Client: What chemical problem does this site pose? The target is an antitoxin SocA-like Panacea domain-containing protein from an unclassified Actinoplanes, possibly just one domain of it.

Target sequence: MTFRNTYVAPMTTSASSVITAINTRRPGLKPAKQHMLMFFMQGHHLAWRDRALFDEPMHATERAVEIDASADSAEPQITDEAALNTIGYVIARYSALSPADLRTLIQASQPWQTATKPGSESRIEWAHLRDWFQRPDETDDPDDERPNRAEVAAAEAYLTSRARKLAAV

My starting design is an 87-residue minibinder: SREIEFLMRLADTLAEFDELPEDDFNFLMKVMKRQLGRLLKRRNHPGYEKVLAKQYRLESAGPGERPKEIEAYLAAAQEALADLAAQ

Co-folded model of the target and the binder:
């Protein structure tokens, strides 16, 4: 009796193939910046698709993050549409930011801060990264509407009073 | 729009921060950070992440760095607002 196994395990793209995709779209980025972009790619992918874009570990460093991977032209091109959408989104939103700005955003994140605590292994945990990138936007809280309007009205009144005083001189 | 013009006026006033009482500056900057962040997020504007990064840097700045970080935040804010106003 012969059984065919038709199950094909879901394929996770490699970090090397992601780096290659970055190089194609934004040639000349230094490895440190590529790794910082991959932090956002992994975070957004985990948040949107509930699965990793790549499985290679990411470690918190003093600068930001590091992945032990490099471009490999022998790797197959990425064909997963979800992966390509995540890569394209992050390149469009983040690639123009300076390394200092990217580092600031990464260091403000709870996954990075947790990985840098004394006694930690420095490894950024995917579950922490997913939770961070899924967190609700504070601006979507309906309870913000009333204090929000009062605060805007107070600022407008201040600007009007200041303009009047400056004109009177 | 009214909201964009309000934030532009607010940014212009904050740019004169060395002429503002500290309490007034702190109040207006709080309004600026909250309202600009909400606007850029709601509009899905590509300047949101840069403004957020500059905001965090300003919040972490020591006294000697603070004026430069205020200027960097306001420059990012004004760039995003000018882009929105042109649409």
């Amino acid at each position: 009796m012969t059984f065919r196994n038709t199950y094909v395990a879901p394929m996770t793209t490699s970090a090397s193939s992601v780096i290659t995709a970055i190089n194609t779209r934004r040639p000349g980025l230094k490895p440190a910046k590529q790794h910082m972009l991959m932090f956002f790619m992994q975070g957004h992918h985990l948040a949107w698709r509930d699965r990793a874009l790549f499985d290679e570990p990411m470690h918190a460093t003093e600068r930001a993050v590091e992945i032990d991977a490099s471009a490999d032209s022998a790797e197959p091109q990425i064909t997963d549409e979800a992966a390509l959408n995540t890569i394209g989104y992050v390149i469009a939103r983040y690639s123009a930011l300076s390394p200092a700005d990217l580092r600031t955003l990464i260091q403000a994140s709870q996954p990075w801060q947790t990985a840098t605590k004394p006694g930690s292994e420095s490894r950024i945990e995917w579950a922490h990264l997913r939770d961070w990138f899924q967190r609700p936007d504070e601006t979507d809280d309906p309870d913000d509407e009333r204090p929000n309007r009062a605060e805007v009205a107070a600022a407008e009144a201040y600007l009007t009073s200041r303009a009047r005083k400056l004109a009177a001189v | 729009s009214r909201e964009i013009e309000f934030l532009m006026r607010l940014a212009d006033t904050l740019a004169e921060f060395d002429e503002l009482p500290e309490d007034d500056f702190n109040f207006l900057m709080k309004v600026m950070k909250r309202q600009l962040g909400r606007l850029l997020k709601r509009r899905n504007h590509p300047g949101y992440e840069k403004v957020l990064a500059k905001q965090y840097r300003l919040e972490s700045a020591g006294p000697g760095e603070r004026p430069k970080e205020i200027e960097a935040y306001l420059a990012a804010a004004q760039e995003a607002l000018a882009d929105l106003a042109a649409q």

Consultant: A binder has to cover greasy helical surfaces while accommodating charges of both signs around them. Binder helices 1 and 2 lie against the target's V152, A155, Y158 and L159, with E151 and R162 at the margins. Helix 3 covers the target's L97 and L105, near R93 and D101. All structures and binding outcomes here are computed predictions, not measurements.

Client: If the starting design acquires P21->Q, which way does binding move?

Consultant: Probably nowhere; predicted binding stays about flat. This loop proline only grazes the target's Y158, and glutamine makes no lasting contact, so there seems little to lose. Proline stays.

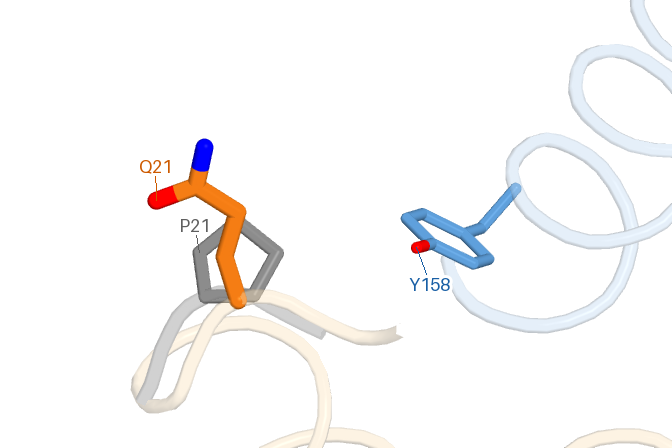
P21->Q near the target's Y158, with the old side chain in gray, the new in orange and target residues in blue. Here and below, any dashes link polar atoms that lie close in one sampled model; the text goes by what most predictions agree on, which may be fewer bonds.

Client: Does K41->A weaken or strengthen the grip?

Consultant: It weakens the predicted grip. Lysine and alanine both rest against the target's loop residue D137 from helix 2, so the contacts alone don't explain it. Removing a positive charge near that acid may be the cost. Lysine stays.

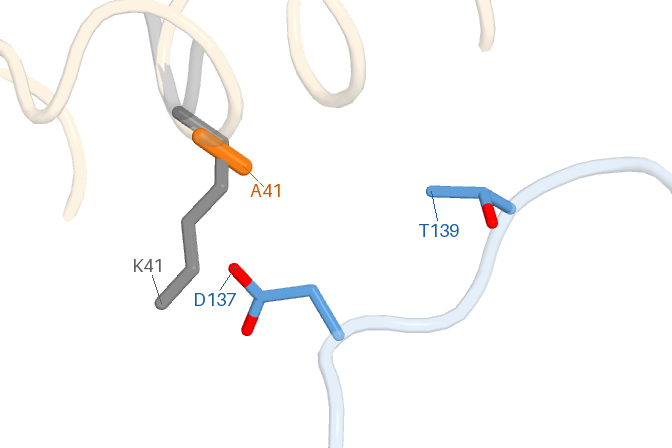
K41->A with the target's D137 and T139.

Client: Is Y56->F positive, negative or null for affinity?

Consultant: Null, most likely, by prediction. The helix 3 ring still lies on the target's L105 and A108 but leaves T104, and the binder's R38 loses a hydrogen bond to the backbone of the target's T139. The tyrosine hydroxyl appears dispensable, but the replacement gains nothing and is not kept.

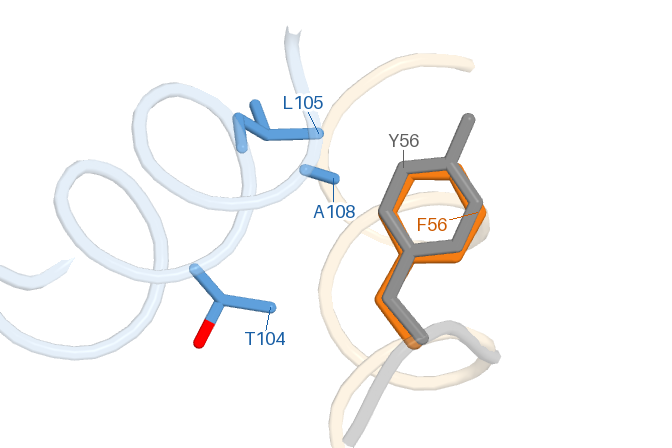
Y56->F with the target's T104, L105 and A108.

Client: How do you rate R9->K as a modification?

Consultant: Neutral for predicted binding. Arginine in helix 1 leans on the target's L159, whereas lysine just brushes it. The binder's F6, L10 and T13 also cover that leucine, which may be why it matters so little. Arginine stays.

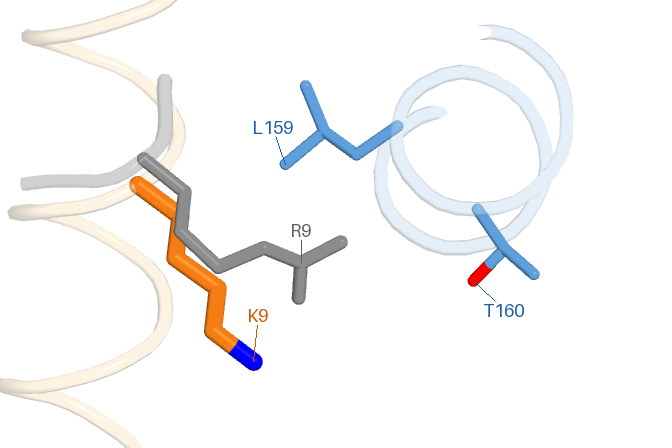
R9->K with the target's L159 and T160.

Client: What would you expect K30->R to do to binding strength?

Consultant: Probably strengthen it, the predictions say. Lysine in helix 2 hardly reaches the target's E151, while arginine forms a salt bridge with it, plausibly helped by its longer reach and broad charged tip. The binder's R38 loses its bridge to the target's E145, but the balance is favorable. This variant becomes the working design.

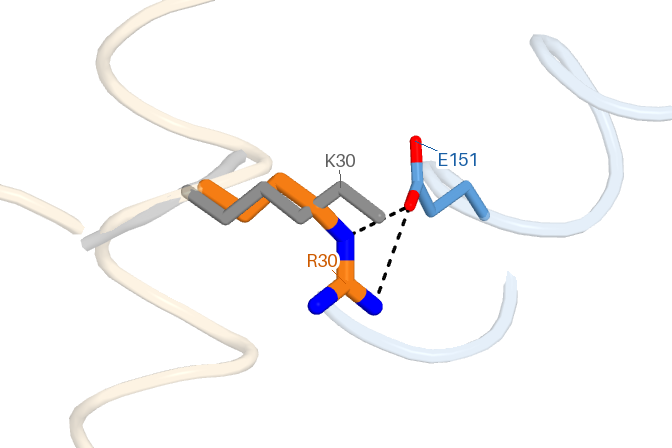
K30->R with the target's E151.

Client: Suppose the working design acquires D24->F. Where does binding go?

Consultant: Downward, as modelled. Aspartate in helix 2 both touches the target's Y158 and hydrogen-bonds to it. Phenylalanine keeps only the touch, and a new contact between the binder's F27 and the target's E151 does not compensate. I infer that a polar partner suits this tyrosine better than a ring, and aspartate stays.

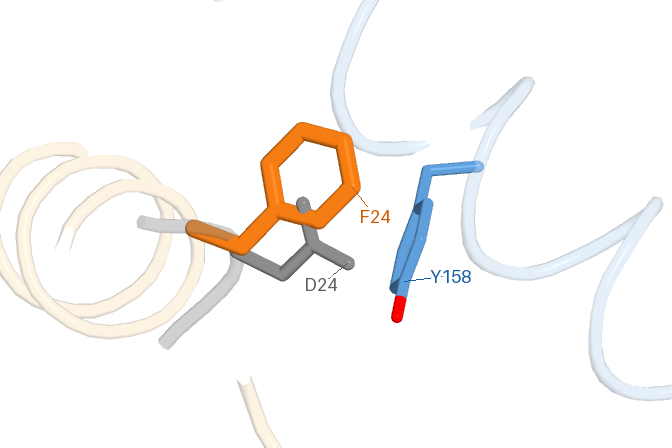
D24->F with the target's Y158.

Client: Does K54->V tighten or loosen the hold?

Consultant: It is predicted to loosen it. Lysine in helix 3 lies against the target's D101 and forms a salt bridge with it; short, uncharged valine keeps no steady contact. The binder's K50 picks up a bridge to D101, while its R57 leaves the target's T104. The substitute bridge apparently falls short, so K54 stays.

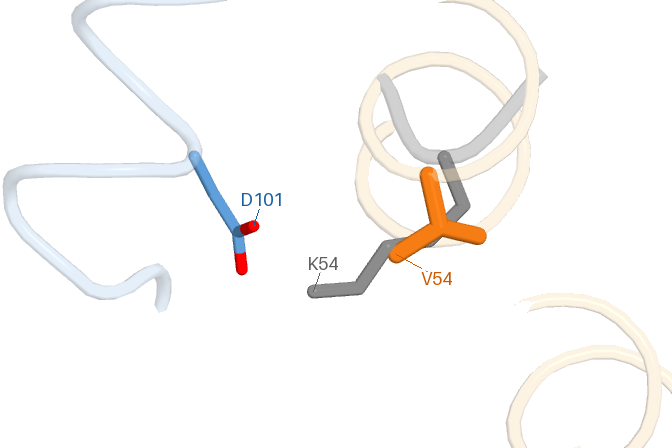
K54->V with the target's D101.

Client: Positive, negative or null for affinity: A53->D?

Consultant: Strongly negative in the prediction. This helix 3 alanine fits against the target's D101 and L105. With aspartate, no reliable bound arrangement emerges, so its contacts are unknown. A likely reason is that it crowds a negative charge against another acid and a leucine. Alanine stays.

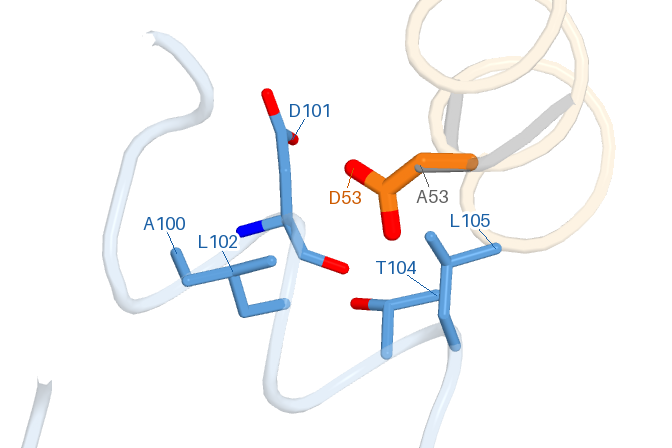
A53->D, laid onto the earlier design's pose, with the target's A100, D101, L102, T104 and L105.

Client: And how do you rate K54->A?

Consultant: Very harmful to predicted binding. Like valine, alanine gives up the packing and salt bridge with the target's D101. The binder's A53 gains contact with the target's T104, but its K50 comes off L97. No substitute bridge appears this time, which might explain the larger drop. Both variants argue for keeping lysine.

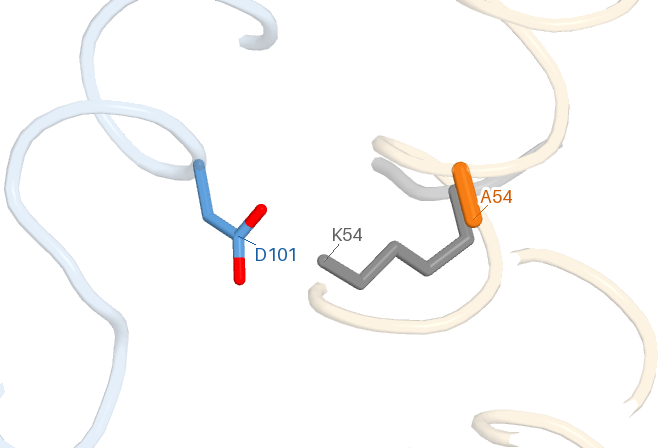
K54->A with the target's D101.

Client: What do you expect from K41->R, if anything?

Consultant: Essentially no change in computed binding. In the working design, K41 both touches the target's D137 and forms a salt bridge with it, and arginine does the same. The binder's R38 regains its bridge to the target's E145, without clear benefit. Either positive side chain seems to serve, and lysine stays.

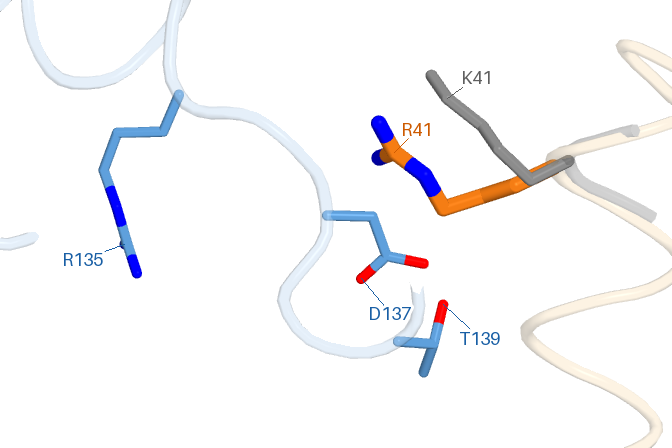
K41->R with the target's R135, D137 and T139.

Client: If the working design takes on F6->Y, which way does binding move?

Consultant: The prediction is downward. Phenylalanine in helix 1 spans the target's V152, A155, E156 and L159. Tyrosine loses A155, and farther off the binder's K50 loses the target's L97. The added hydroxyl may unseat the ring from this largely nonpolar patch. Phenylalanine stays.

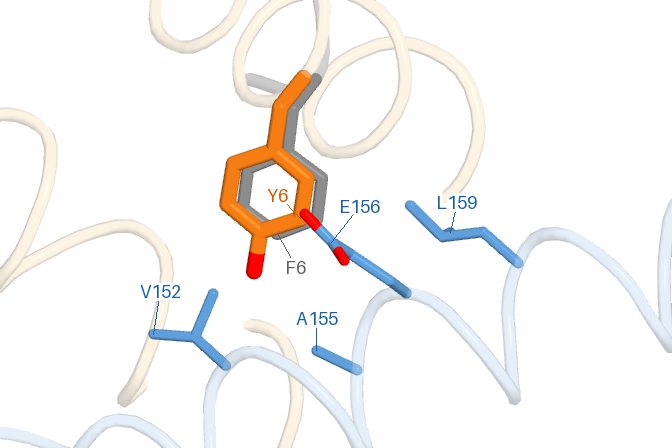
F6->Y with the target's V152, A155, E156 and L159.

Client: Does R38->K weaken or strengthen the grip?

Consultant: It weakens the modelled grip. In the working design this helix 2 arginine only skims the target's T139, D141 and N148, and lysine skims T139 and N148. Such faint contacts don't really account for the loss. Arginine stays.

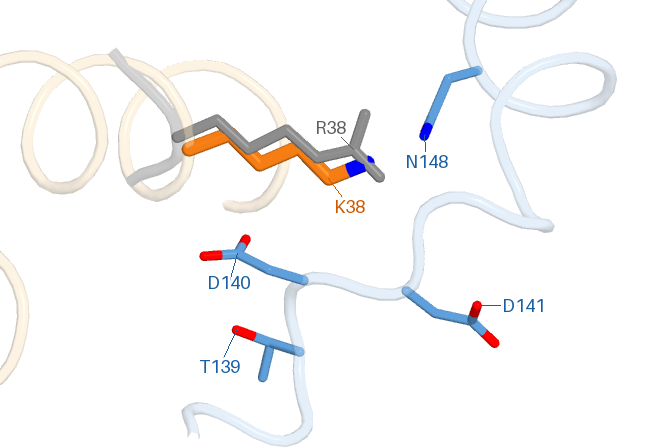
R38->K with the target's T139, D140, D141 and N148.

Client: With R30 now present, is K41->A positive, negative or null?

Consultant: Negative for predicted affinity, as before. Lysine's salt bridge to the target's D137 disappears, and alanine scarcely touches that residue. Since arginine is tolerated, positive charge with enough reach looks like the requirement. The replacement is dropped.

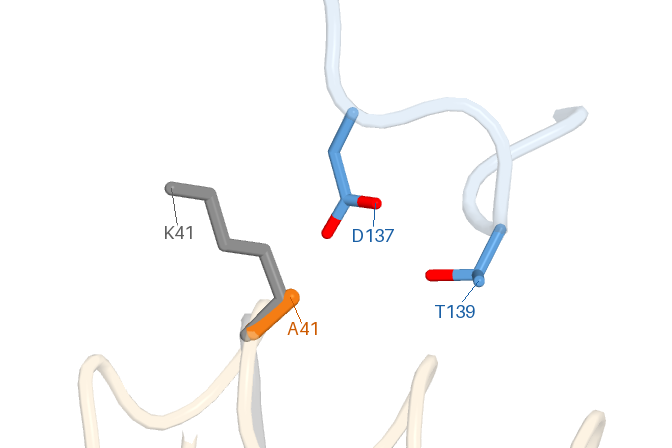
K41->A with the target's D137 and T139.

Client: How do you rate E49->D?

Consultant: Highly beneficial to predicted binding. Glutamate in helix 3 forms a salt bridge with the target's R93 and rests on R93 and Y94. Aspartate keeps all of that and adds the target's L97, while the binder's A53 gains T104. The binder's loop residues N44 and H45 lose their hydrogen bonds to R93. Perhaps the shorter acid lets the helix settle closer while preserving the charge pair. This becomes the working design.

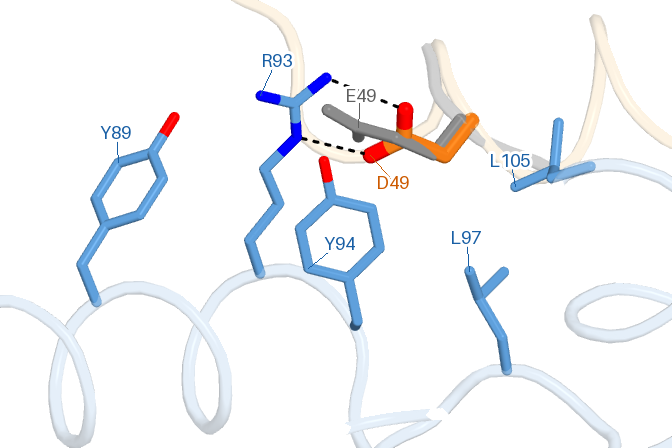
E49->D with the target's Y89, R93, Y94, L97 and L105.

Client: What would K41->R do to binding on that background?

Consultant: Probably nothing much, by prediction. Arginine retains lysine's packing and salt bridge with the target's D137, though it also comes close to the like-charged R93 of the target. Lysine stays.

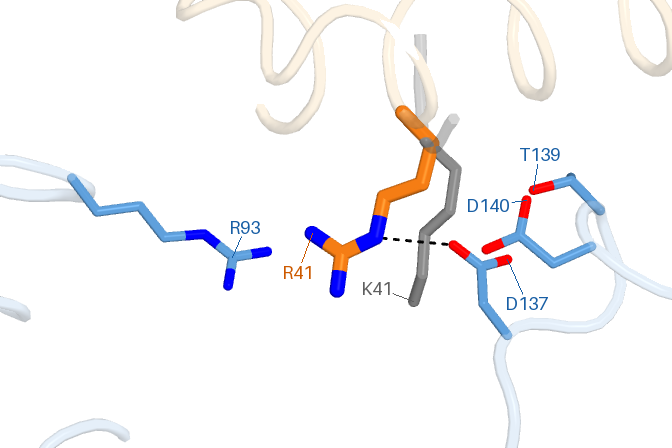
K41->R with the target's R93, D137, T139 and D140.

Client: Which design comes out best overall?

Consultant: The one carrying K30->R + E49->D, which is predicted to bind far better than the start and has a confidently modelled interface. The bridge from R30 to the target's E151 is not among its steady contacts, so that explanation deserves caution.

Final sequence: SREIEFLMRLADTLAEFDELPEDDFNFLMRVMKRQLGRLLKRRNHPGYDKVLAKQYRLESAGPGERPKEIEAYLAAAQEALADLAAQ

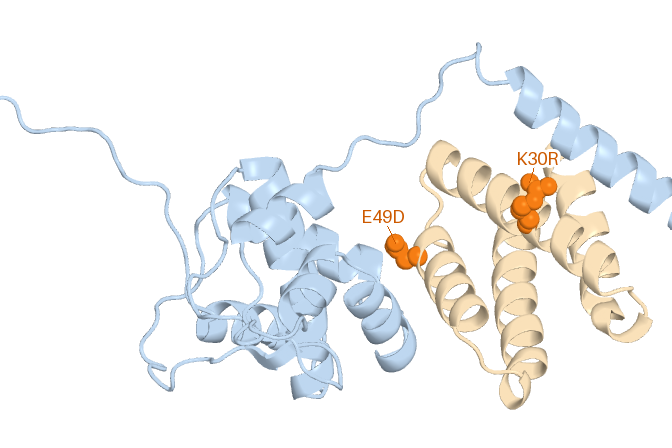
The whole final complex, with the target in pale blue, the binder in pale orange and the side chains that differ from the start as orange spheres.

Client: So what does this target want from a binder?

Consultant: The predictions favor nonpolar cover bordered by well-placed charges. The binder's F6, L10, F27, L28 and V31 cover the target surface around A155 and L159, while L52, A53 and an aromatic ring at 56 cover the area around L105. Of these, only 6, 53 and 56 are probed by replacements.

Among the binder's polar positions, they favor a short acid at 49 for the target's R93, lysine at 54 for D101, lysine or arginine at 41 for D137, and aspartate at 24 for Y158. Arginine is preferred to lysine at 30 and 38. The binder's E16 and R34 also pair with the target's R162 and E151, though neither is varied. Positions 9 and 21 tolerate the replacements tried.

Above all, the predictions advise against an acid at binder position 53 and against removing the charge at 54. They also disfavor alanine at 41, phenylalanine at 24 and a hydroxyl on the ring at 6.